# Tuning a nanobody against a response regulatory domain

The target is a response regulatory domain-containing protein from unclassified Elusimicrobiota.

Target sequence: MPGNILIADDDQAMLRLYARIFTGSGYSITMASSFTEASGLIEANHYDLLITDLMLTDGLGTELIRLLEKKRADAKSLLVTGSSPAEAKMSRSGIVKYFEKPFKVEQFMAAVAKTLSA

Starting nanobody, numbered sequentially along the chain: EVQLVESGGGVVQPGGSLRLSCAASGSAFTILALYWYRQAAGIERELIATINSTGEIYYVDSVKGRFTISRDNSENTMYLQMNSLRAEDTGLYYCAAFLRIGRNGGFYWGQGTLVTVSS

Predicted complex (target, then binder):
């Protein structure tokens, strides 16, 4: 399988968008609507890529990235935010890639493929 | 000013139990989620349990079945019941909270309470 992707976002409209753009992509997609839900999924499962919003209702996406990195040093992350680059600097990992909302689907999907192949 | 204060740490023999408490105090905040972290000597802090405002709970595998996170109906105190303690549970235990203050969210840390599991 080309990759197992976890998507964490508390915005239901965004989750519906992700479901549509990943349809037929060949990736295995799991979606979580909270920090706590995503944390449990990371602990119980294997993911190659975490796509997370910076601000979740119950925690920070940067903390999810740290949790994933502790479990798998070679896992990749993509931080997606509608806010300034200053929010992205909250990450301590040099592996985190930043992607601004709103985004063009083609550019986003290219970034996903590039991040997974690095 | 928001403060988190842990209590309940101490020395206990293997197989024993401890109950940690975390009390949040200060003006005008909403608790969005509460966390327990632990830090053994020479190791980075690790998240071990979370409870959020909707009641979702996470445990790291190493404590699952032995530790129980809970939250008082007062909403400003949480607990970690630690059973079947092992030597590898020794460390400094931090309470943390994700709080809303006004329109902003923030992550706040306690100072830690020491747990030593030793025969």
């Amino acid at each position: 399988m080309p990759g197992n992707i976890l998507i964490a976002d508390d915005d239901q409209a965004m989750l519906r968008l992700y479901a549509r753009i990943f349809t037929g992509s060949g990736y295995s997609i799991t979606m979580a609507s909270s920090f706590t839900e995503a944390s449990g999924l990371i602990e119980a499962n294997h993911y190659d890529l975490l796509i997370t919003d910076l601000m979740l209702t119950d925690g920070l996406g940067t903390e999810l990235i740290r949790l994933l990195e502790k479990k798998r040093a070679d896992a990749k992350s993509l931080l997606v935010t509608g806010s300034s680059p200053a929010e992205a600097k909250m990450s301590r990992s040099g592996i985190v890639k930043y992607f601004e909302k709103p985004f063009k689907v083609e550019q986003f999907m290219a970034a996903v493929a590039k991040t997974l192949s690095a | 000013e928001v403060q988190l204060v842990e209590s309940g740490g101490g020395v206990v023999q293997p197989g024993g139990s401890l109950r940690l408490s975390c009390a949040a105090s200060g003006s005008a905040f909403t608790i969005l989620a509460l966390y327990w972290y632990r830090q053994a000597a020479g190791i980075e802090r690790e998240l071990i349990a979370t409870i959020n405002s909707t009641g979702e709970i996470y445990y790291v595998d190493s404590v699952k079945g032995r530790f129980t996170i809970s939250r008082d109906n007062s909403e400003n105190t949480m607990y970690l019941q630690m059973n079947s303690l092992r030597a590898e549970d020794t460390g400094l235990y931090y309470c943390a909270a994700f709080l809303r203050i006004g329109r902003n969210g923030g992550f706040y840390w306690g100072q830690g309470t020491l747990v030593t599991v030793s025969s």

All structures and binding effects here are computed predictions, with no experimental measurement behind them.

## 1. Tyr58→Phe

What happens when framework Tyr58 of the binder loses its hydroxyl? Predicted affinity is higher, and this candidate becomes the parent sequence.

Tyrosine packs against target Ser39, Gly40 and Glu43 and hydrogen-bonds to Glu43. Phenylalanine keeps the packing, gives up the bond and also meets target Leu67. The ring appears to matter more to this helical surface than the hydroxyl does.

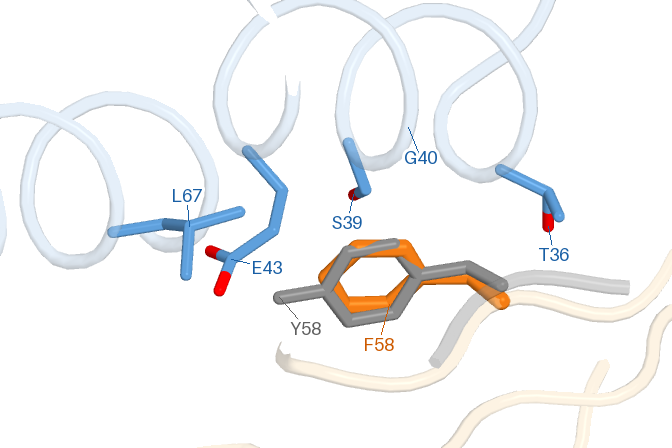
Tyr58→Phe, with the old side chain gray, the new one orange, and target residues including Ser39, Glu43 and Leu67 blue. Throughout, dashed lines are the polar contacts of just the one model drawn; a bond that most other predictions lack is treated as absent in the text.

## 2. Phe98→Val

Can valine stand in for Phe98 in the binder's CDR3? The mutation is predicted to weaken binding, so Phe98 stays.

Phenylalanine lies across a target loop, touching Met55, Thr57, Asp58, Gly59 and Leu60. Valine reaches only Asp58. Binder Tyr35 gains a hydrogen bond to the target Gly59 backbone and binder Tyr37 packs against target Glu63, but these apparently cannot replace the lost coverage.

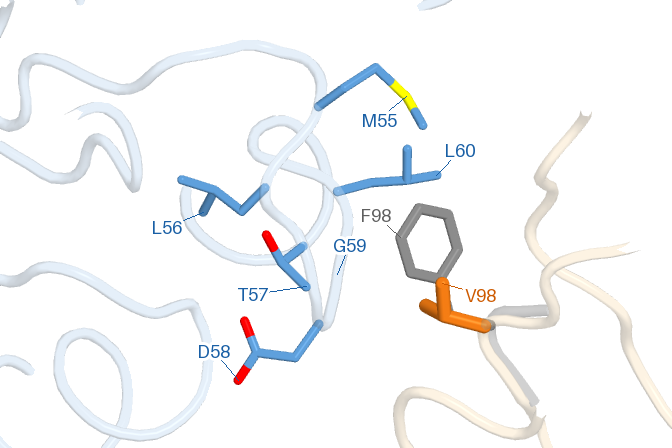
Phe98→Val beside target residues Met55 through Leu60.

## 3. Asn52→Ala

How does trimming Asn52 in CDR2 to alanine affect the binder? It is predicted to bind more weakly, and the mutation is dropped.

The asparagine amide hydrogen-bonds to target Thr36 and Asp58, whereas alanine's methyl only grazes them. Binder Glu56 also loses its hydrogen bond to target Ser34, suggesting that Asn52 supports a small polar network.

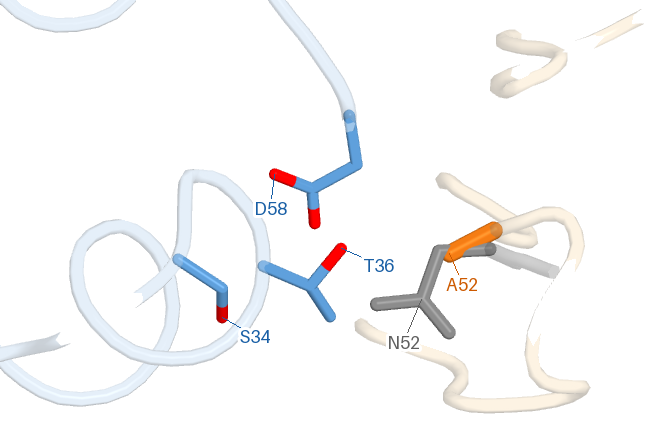
Asn52→Ala with target Ser34, Thr36 and Asp58.

## 4. Ala33→Leu + Glu56→Arg

What follows from placing leucine at 33 in CDR1 and arginine at 56 in CDR2? The pair is strongly disfavored by the calculation and is discarded.

In the parent sequence, Ala33 rests against target Asp58, and binder Glu56 hydrogen-bonds to target Ser34 and packs against Thr36. Arginine could in principle relieve the repulsion between Glu56 and target Asp58, but the candidate has no reliable modelled placement. This comparison cannot separate the two mutations.

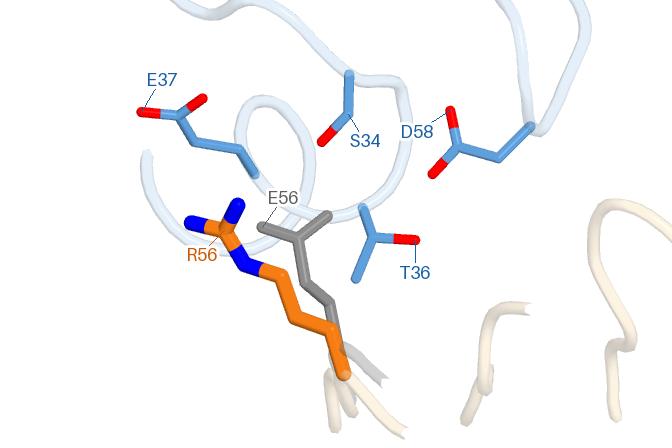
Glu56→Arg, laid onto the earlier design's pose, near target Ser34, Thr36, Glu37 and Asp58.

## 5. Phe98→Asn

Does a polar amide suit binder position 98? Predicted affinity is far lower, and the parent sequence stands.

With the ring gone from the target's Met55 to Leu60 loop, no dependable binding arrangement emerges. Asparagine is probably too small and too polar to cover that surface.

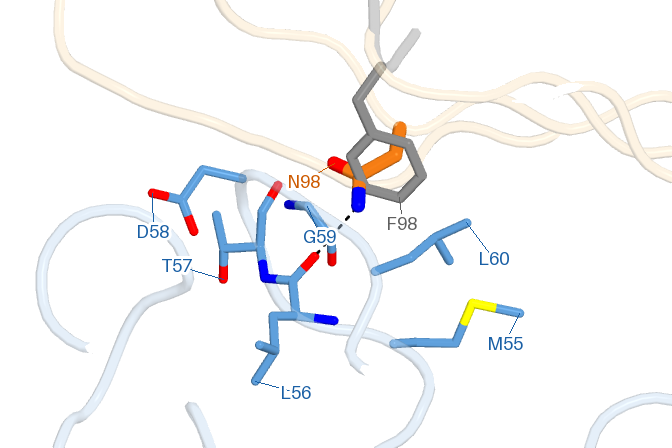
Phe98→Asn with target Met55, Thr57, Asp58 and Leu60.

## 6. Gly105→Tyr

What does an aromatic ring do in place of Gly105 in CDR3? Predicted affinity is about the same, so the parent sequence keeps glycine.

Glycine only brushes target Met55, while tyrosine packs against it. Aromatic rings often pair well with methionine, but an added contact need not bring a net gain.

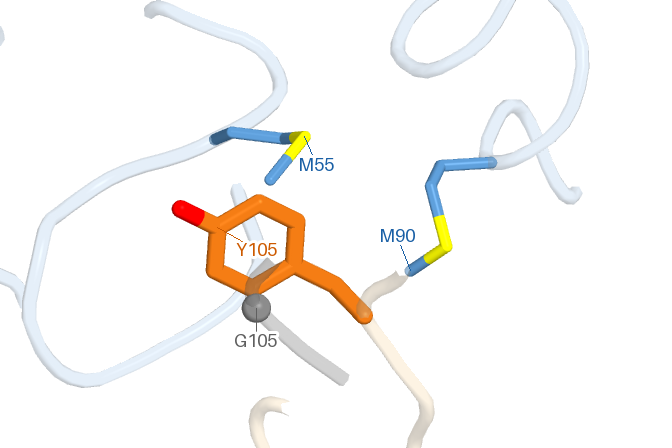
Gly105→Tyr near target Met55 and Met90.

## 7. Gly105→Arg

How does arginine fare at the same position? It is predicted to strengthen binding, and Arg105 joins Phe58 in the parent sequence.

Arginine makes only glancing contact with target Met55, Leu56 and Thr57. Elsewhere, binder Arg45 loses both a salt bridge to target Glu63 and a close approach to the like-charged target Arg66. These mixed changes do not clearly explain the gain.

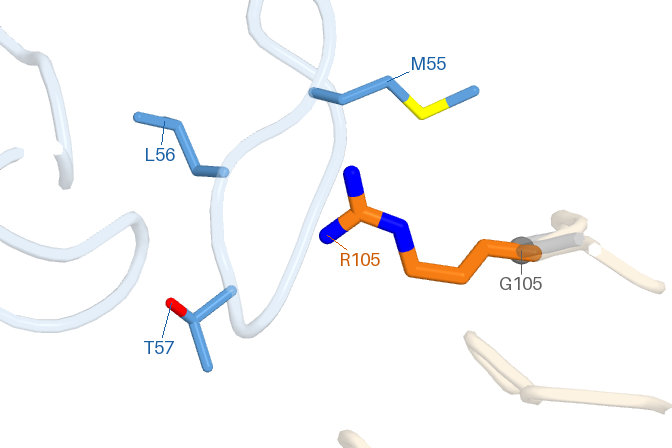
Gly105→Arg beside target Met55, Leu56 and Thr57.

## 8. Phe98→Gln + Arg105→Ile

What if CDR3 becomes polar at 98 and hydrophobic at 105? This candidate is predicted to bind far more weakly and is set aside.

Both positions leave the target loop around Met55 as the binder adopts a different pose. Gln98 hydrogen-bonds to target Ser25 and the backbones of Phe22, Gly24 and Tyr27, while binder Ile105 lies against target Ala19 and Ile29. The new contacts probably reflect loss of the original fit more than a useful alternative.

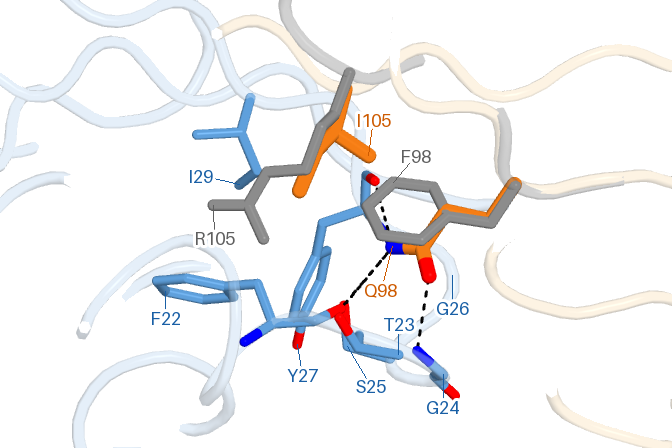
Phe98→Gln + Arg105→Ile, with the old binder laid onto the new pose, near target Phe22, Gly24, Ser25, Tyr27 and Ile29.

## 9. Tyr35→Gln + Phe58→Tyr

How does glutamine at 35 in CDR1 combine with a return to tyrosine at 58? Together they are predicted to impair binding greatly, and neither is kept.

Binder Tyr35 packs against target Phe35 and hydrogen-bonds to the Asp58 backbone, but glutamine hardly reaches either. Binder Tyr58 regains the bond to target Glu43 while still touching Leu67. Binder Tyr37 loses its bond to target Glu63, although binder Glu44 and Arg45 gain contacts with target Arg66. Both mutations may contribute to the decline.

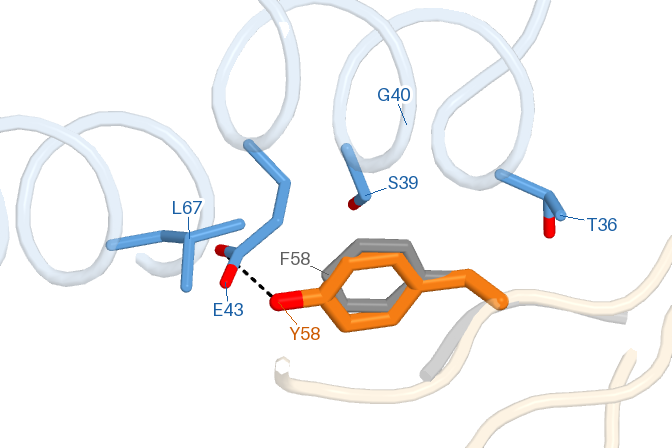
Phe58→Tyr with target Ser39, Gly40, Glu43 and Leu67.

## 10. Leu32→Ser + Thr50→Tyr

What comes of a smaller residue at 32 in CDR1 and a larger one at 50 in CDR2? The calculation strongly disfavors the pair, leaving the parent sequence unchanged.

Binder Leu32 lightly touches target Thr57 and Asp58, and binder Thr50 just reaches target Phe35 and Thr36. The candidate cannot be placed with confidence. Tyrosine may be too bulky here, though the serine could also be responsible.

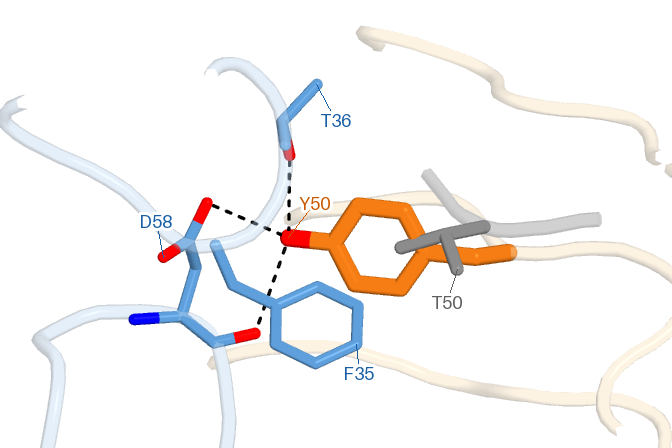
Thr50→Tyr near target Phe35, Thr36 and Asp58.

## 11. Phe98→Leu

Can leucine, a sizable hydrophobic residue, do the work of binder Phe98? Predicted affinity is lower, so phenylalanine remains.

Like valine, leucine packs only against target Asp58 and gives up the rest of the loop. Binder Arg105 settles against target Met55 without making up the difference. The site seems to need the reach and flat face of a ring as well as hydrophobicity.

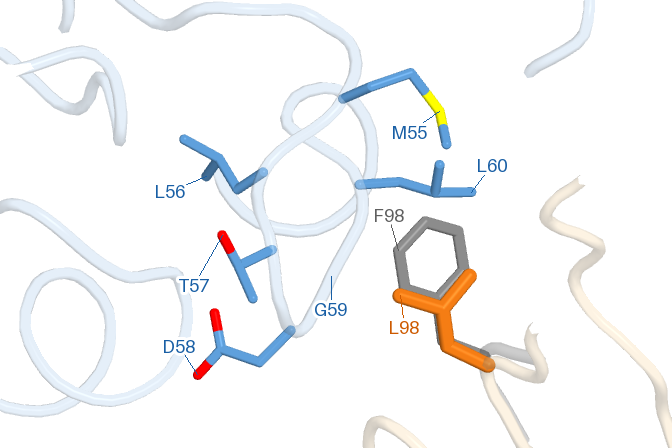
Phe98→Leu alongside target Met55 through Leu60.

## 12. Thr30→Ser + Phe107→Arg

What is the effect of serine at 30 in CDR1 with arginine at 107 in CDR3? Binding is predicted to weaken sharply, and both are dropped.

Binder Thr30 has no consistent target contact, while Phe107 leans on target Leu60. The candidate yields no trustworthy pose. A long, charged side chain beside that leucine is a plausible cause, but it is not tested alone.

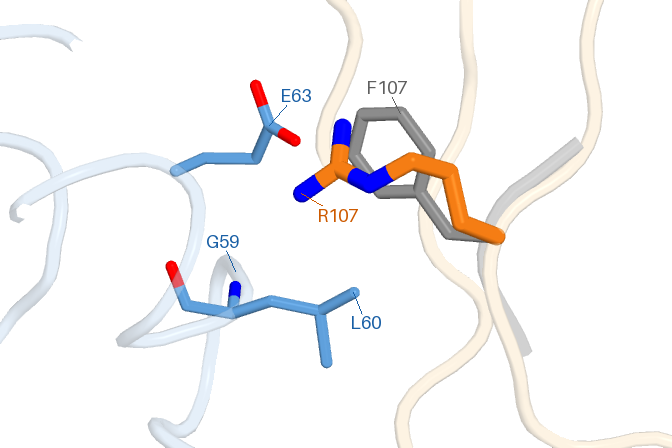
Phe107→Arg, laid onto the earlier design's pose, with target Gly59, Leu60 and Glu63.

## 13. Tyr35→His + Phe107→Gln

How does the binder respond to histidine at 35 and glutamine at 107? It is predicted to bind more tightly, and both mutations enter the parent sequence.

Histidine keeps a ring against target Phe35 but lacks tyrosine's hydrogen bond to the Asp58 backbone. Glutamine trades phenylalanine's packing against target Leu60 for light contact with Leu60 and Glu63. Binder Arg105 now packs against target Met55. The contacts offer no clear reason for the gain, and neither mutation can take sole credit.

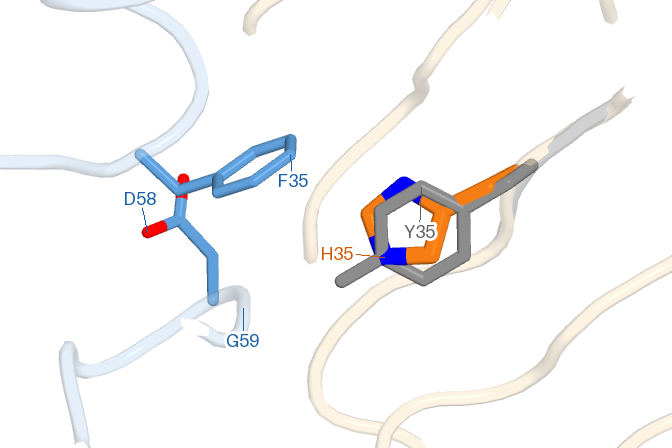
Tyr35→His beside target Phe35, Asp58 and Gly59.

## 14. Phe58→Trp + Arg105→Ser

What happens with a larger ring at binder position 58 and a short side chain at 105? The combination is predicted to impair binding and is not carried forward.

Tryptophan meets the same target residues as phenylalanine, while serine scarcely reaches target Met55. Binder Val60 loses its packing against target Glu43, and binder Glu44 its salt bridge to target Arg92. These losses may outweigh a new bond from binder His35 to the target Asp58 backbone, but each mutation's share is unknown.

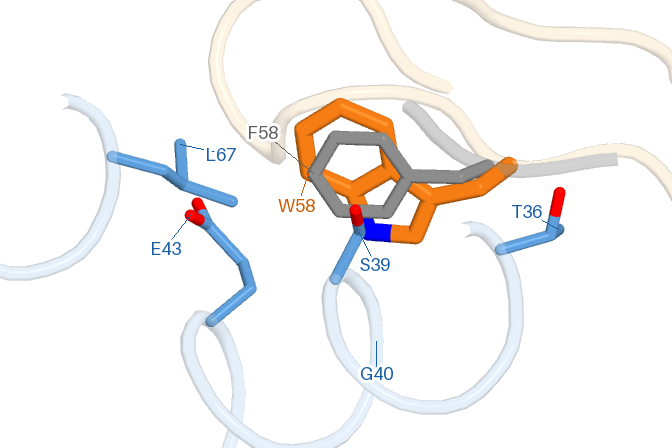
Phe58→Trp with target Ser39, Gly40, Glu43 and Leu67.

## 15. Thr50→Pro

Does proline suit binder position 50? Predicted affinity is much lower, and threonine is retained.

Both residues pack against target Phe35 and Thr36, so the differences lie elsewhere. Binder Asn52 loses its bond to target Thr36 and binder Phe58 loses target Leu67, although binder His35 gains a bond to the target Asp58 backbone. Proline restricts the backbone and lacks an amide hydrogen, so it may distort the strand that positions its neighbors.

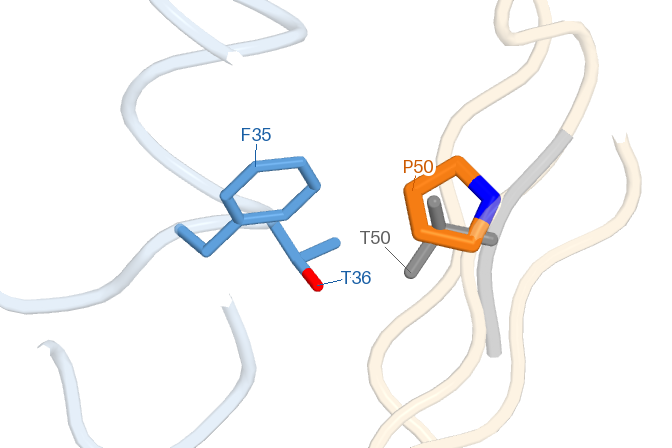
Thr50→Pro next to target Phe35 and Thr36.

## 16. Asn52→Asp + Phe98→Ile

How do aspartate at 52 and isoleucine at 98 fare together? They are heavily disfavored by the calculation, and the parent sequence holds.

Aspartate gives up asparagine's bonds to target Thr36 and Asp58 and puts a negative charge beside the latter. Isoleucine covers only Asp58 and Gly59 of the target loop. New hydrogen bonds form to that loop, but framework links to target Glu63 and Arg92 disappear. Repulsion and reduced packing probably both play a part.

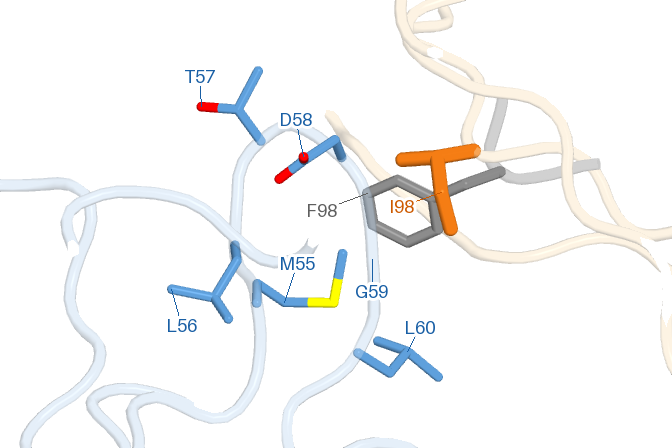
Phe98→Ile beside target Met55 through Leu60.

## 17. Ala33→Leu

What does leucine at binder position 33 do by itself? It is predicted to weaken binding severely, so alanine stays.

Alanine's methyl fits against target Asp58, whereas the leucine candidate finds no convincing pose, suggesting that space is tight. This mutation could account for the outcome of candidate 4, which leaves the effect of Glu56→Arg unresolved.

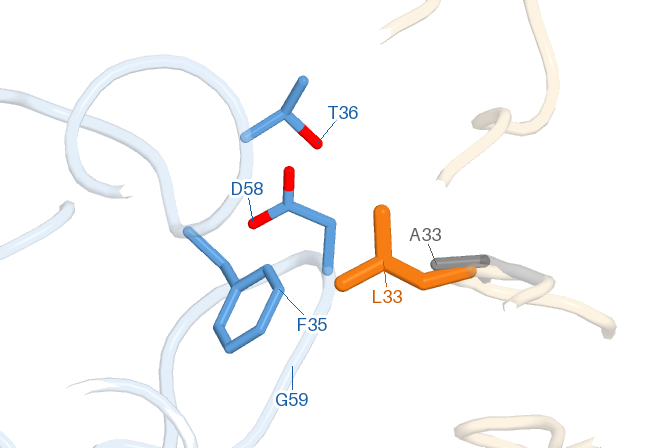
Ala33→Leu, laid onto the earlier design's pose, near target Phe35, Thr36, Asp58 and Gly59.

## The resulting design and the target's preferences

Candidate 13 is the best of the series. It carries Tyr35→His + Tyr58→Phe + Gly105→Arg + Phe107→Gln, its interface is modelled with confidence, and its predicted affinity is far higher than that of the starting nanobody.

Final sequence: EVQLVESGGGVVQPGGSLRLSCAASGSAFTILALHWYRQAAGIERELIATINSTGEIFYVDSVKGRFTISRDNSENTMYLQMNSLRAEDTGLYYCAAFLRIGRNRGQYWGQGTLVTVSS

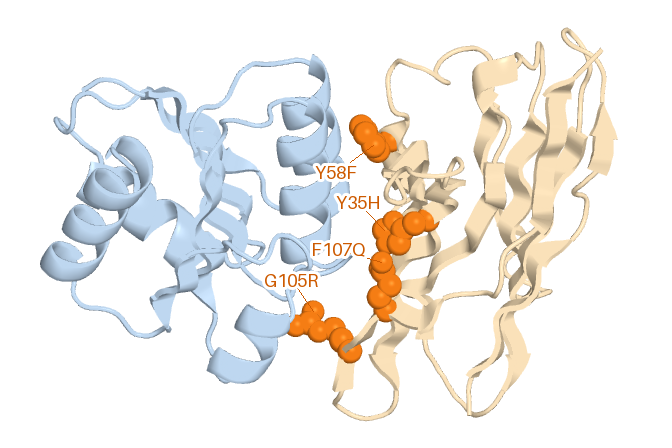
The whole final complex, with the target pale blue, the binder pale orange and side chains that differ from the start as orange spheres.

Against the target's Met55 to Leu60 loop, the predictions favor a broad aromatic ring at binder position 98, a small residue at 33 and a neutral amide at 52 that bonds to target Thr36 and Asp58. Along the target helices, they favor phenylalanine at binder position 58, threonine at 50 and a ring at 35 facing target Phe35. Binder Arg105 is favored for unclear reasons, and His35 and Gln107 are supported only as a pair.

The framework adds modelled polar contacts that no mutation tests directly: Tyr37 and Arg45 with target Glu63, Glu44 with target Arg66 and Arg92, and Glu46 with target Lys70.

In the binder, the predictions argue against aliphatic or polar replacements for Phe98, bulk at 33, proline at 50 and loss of the amide at 52.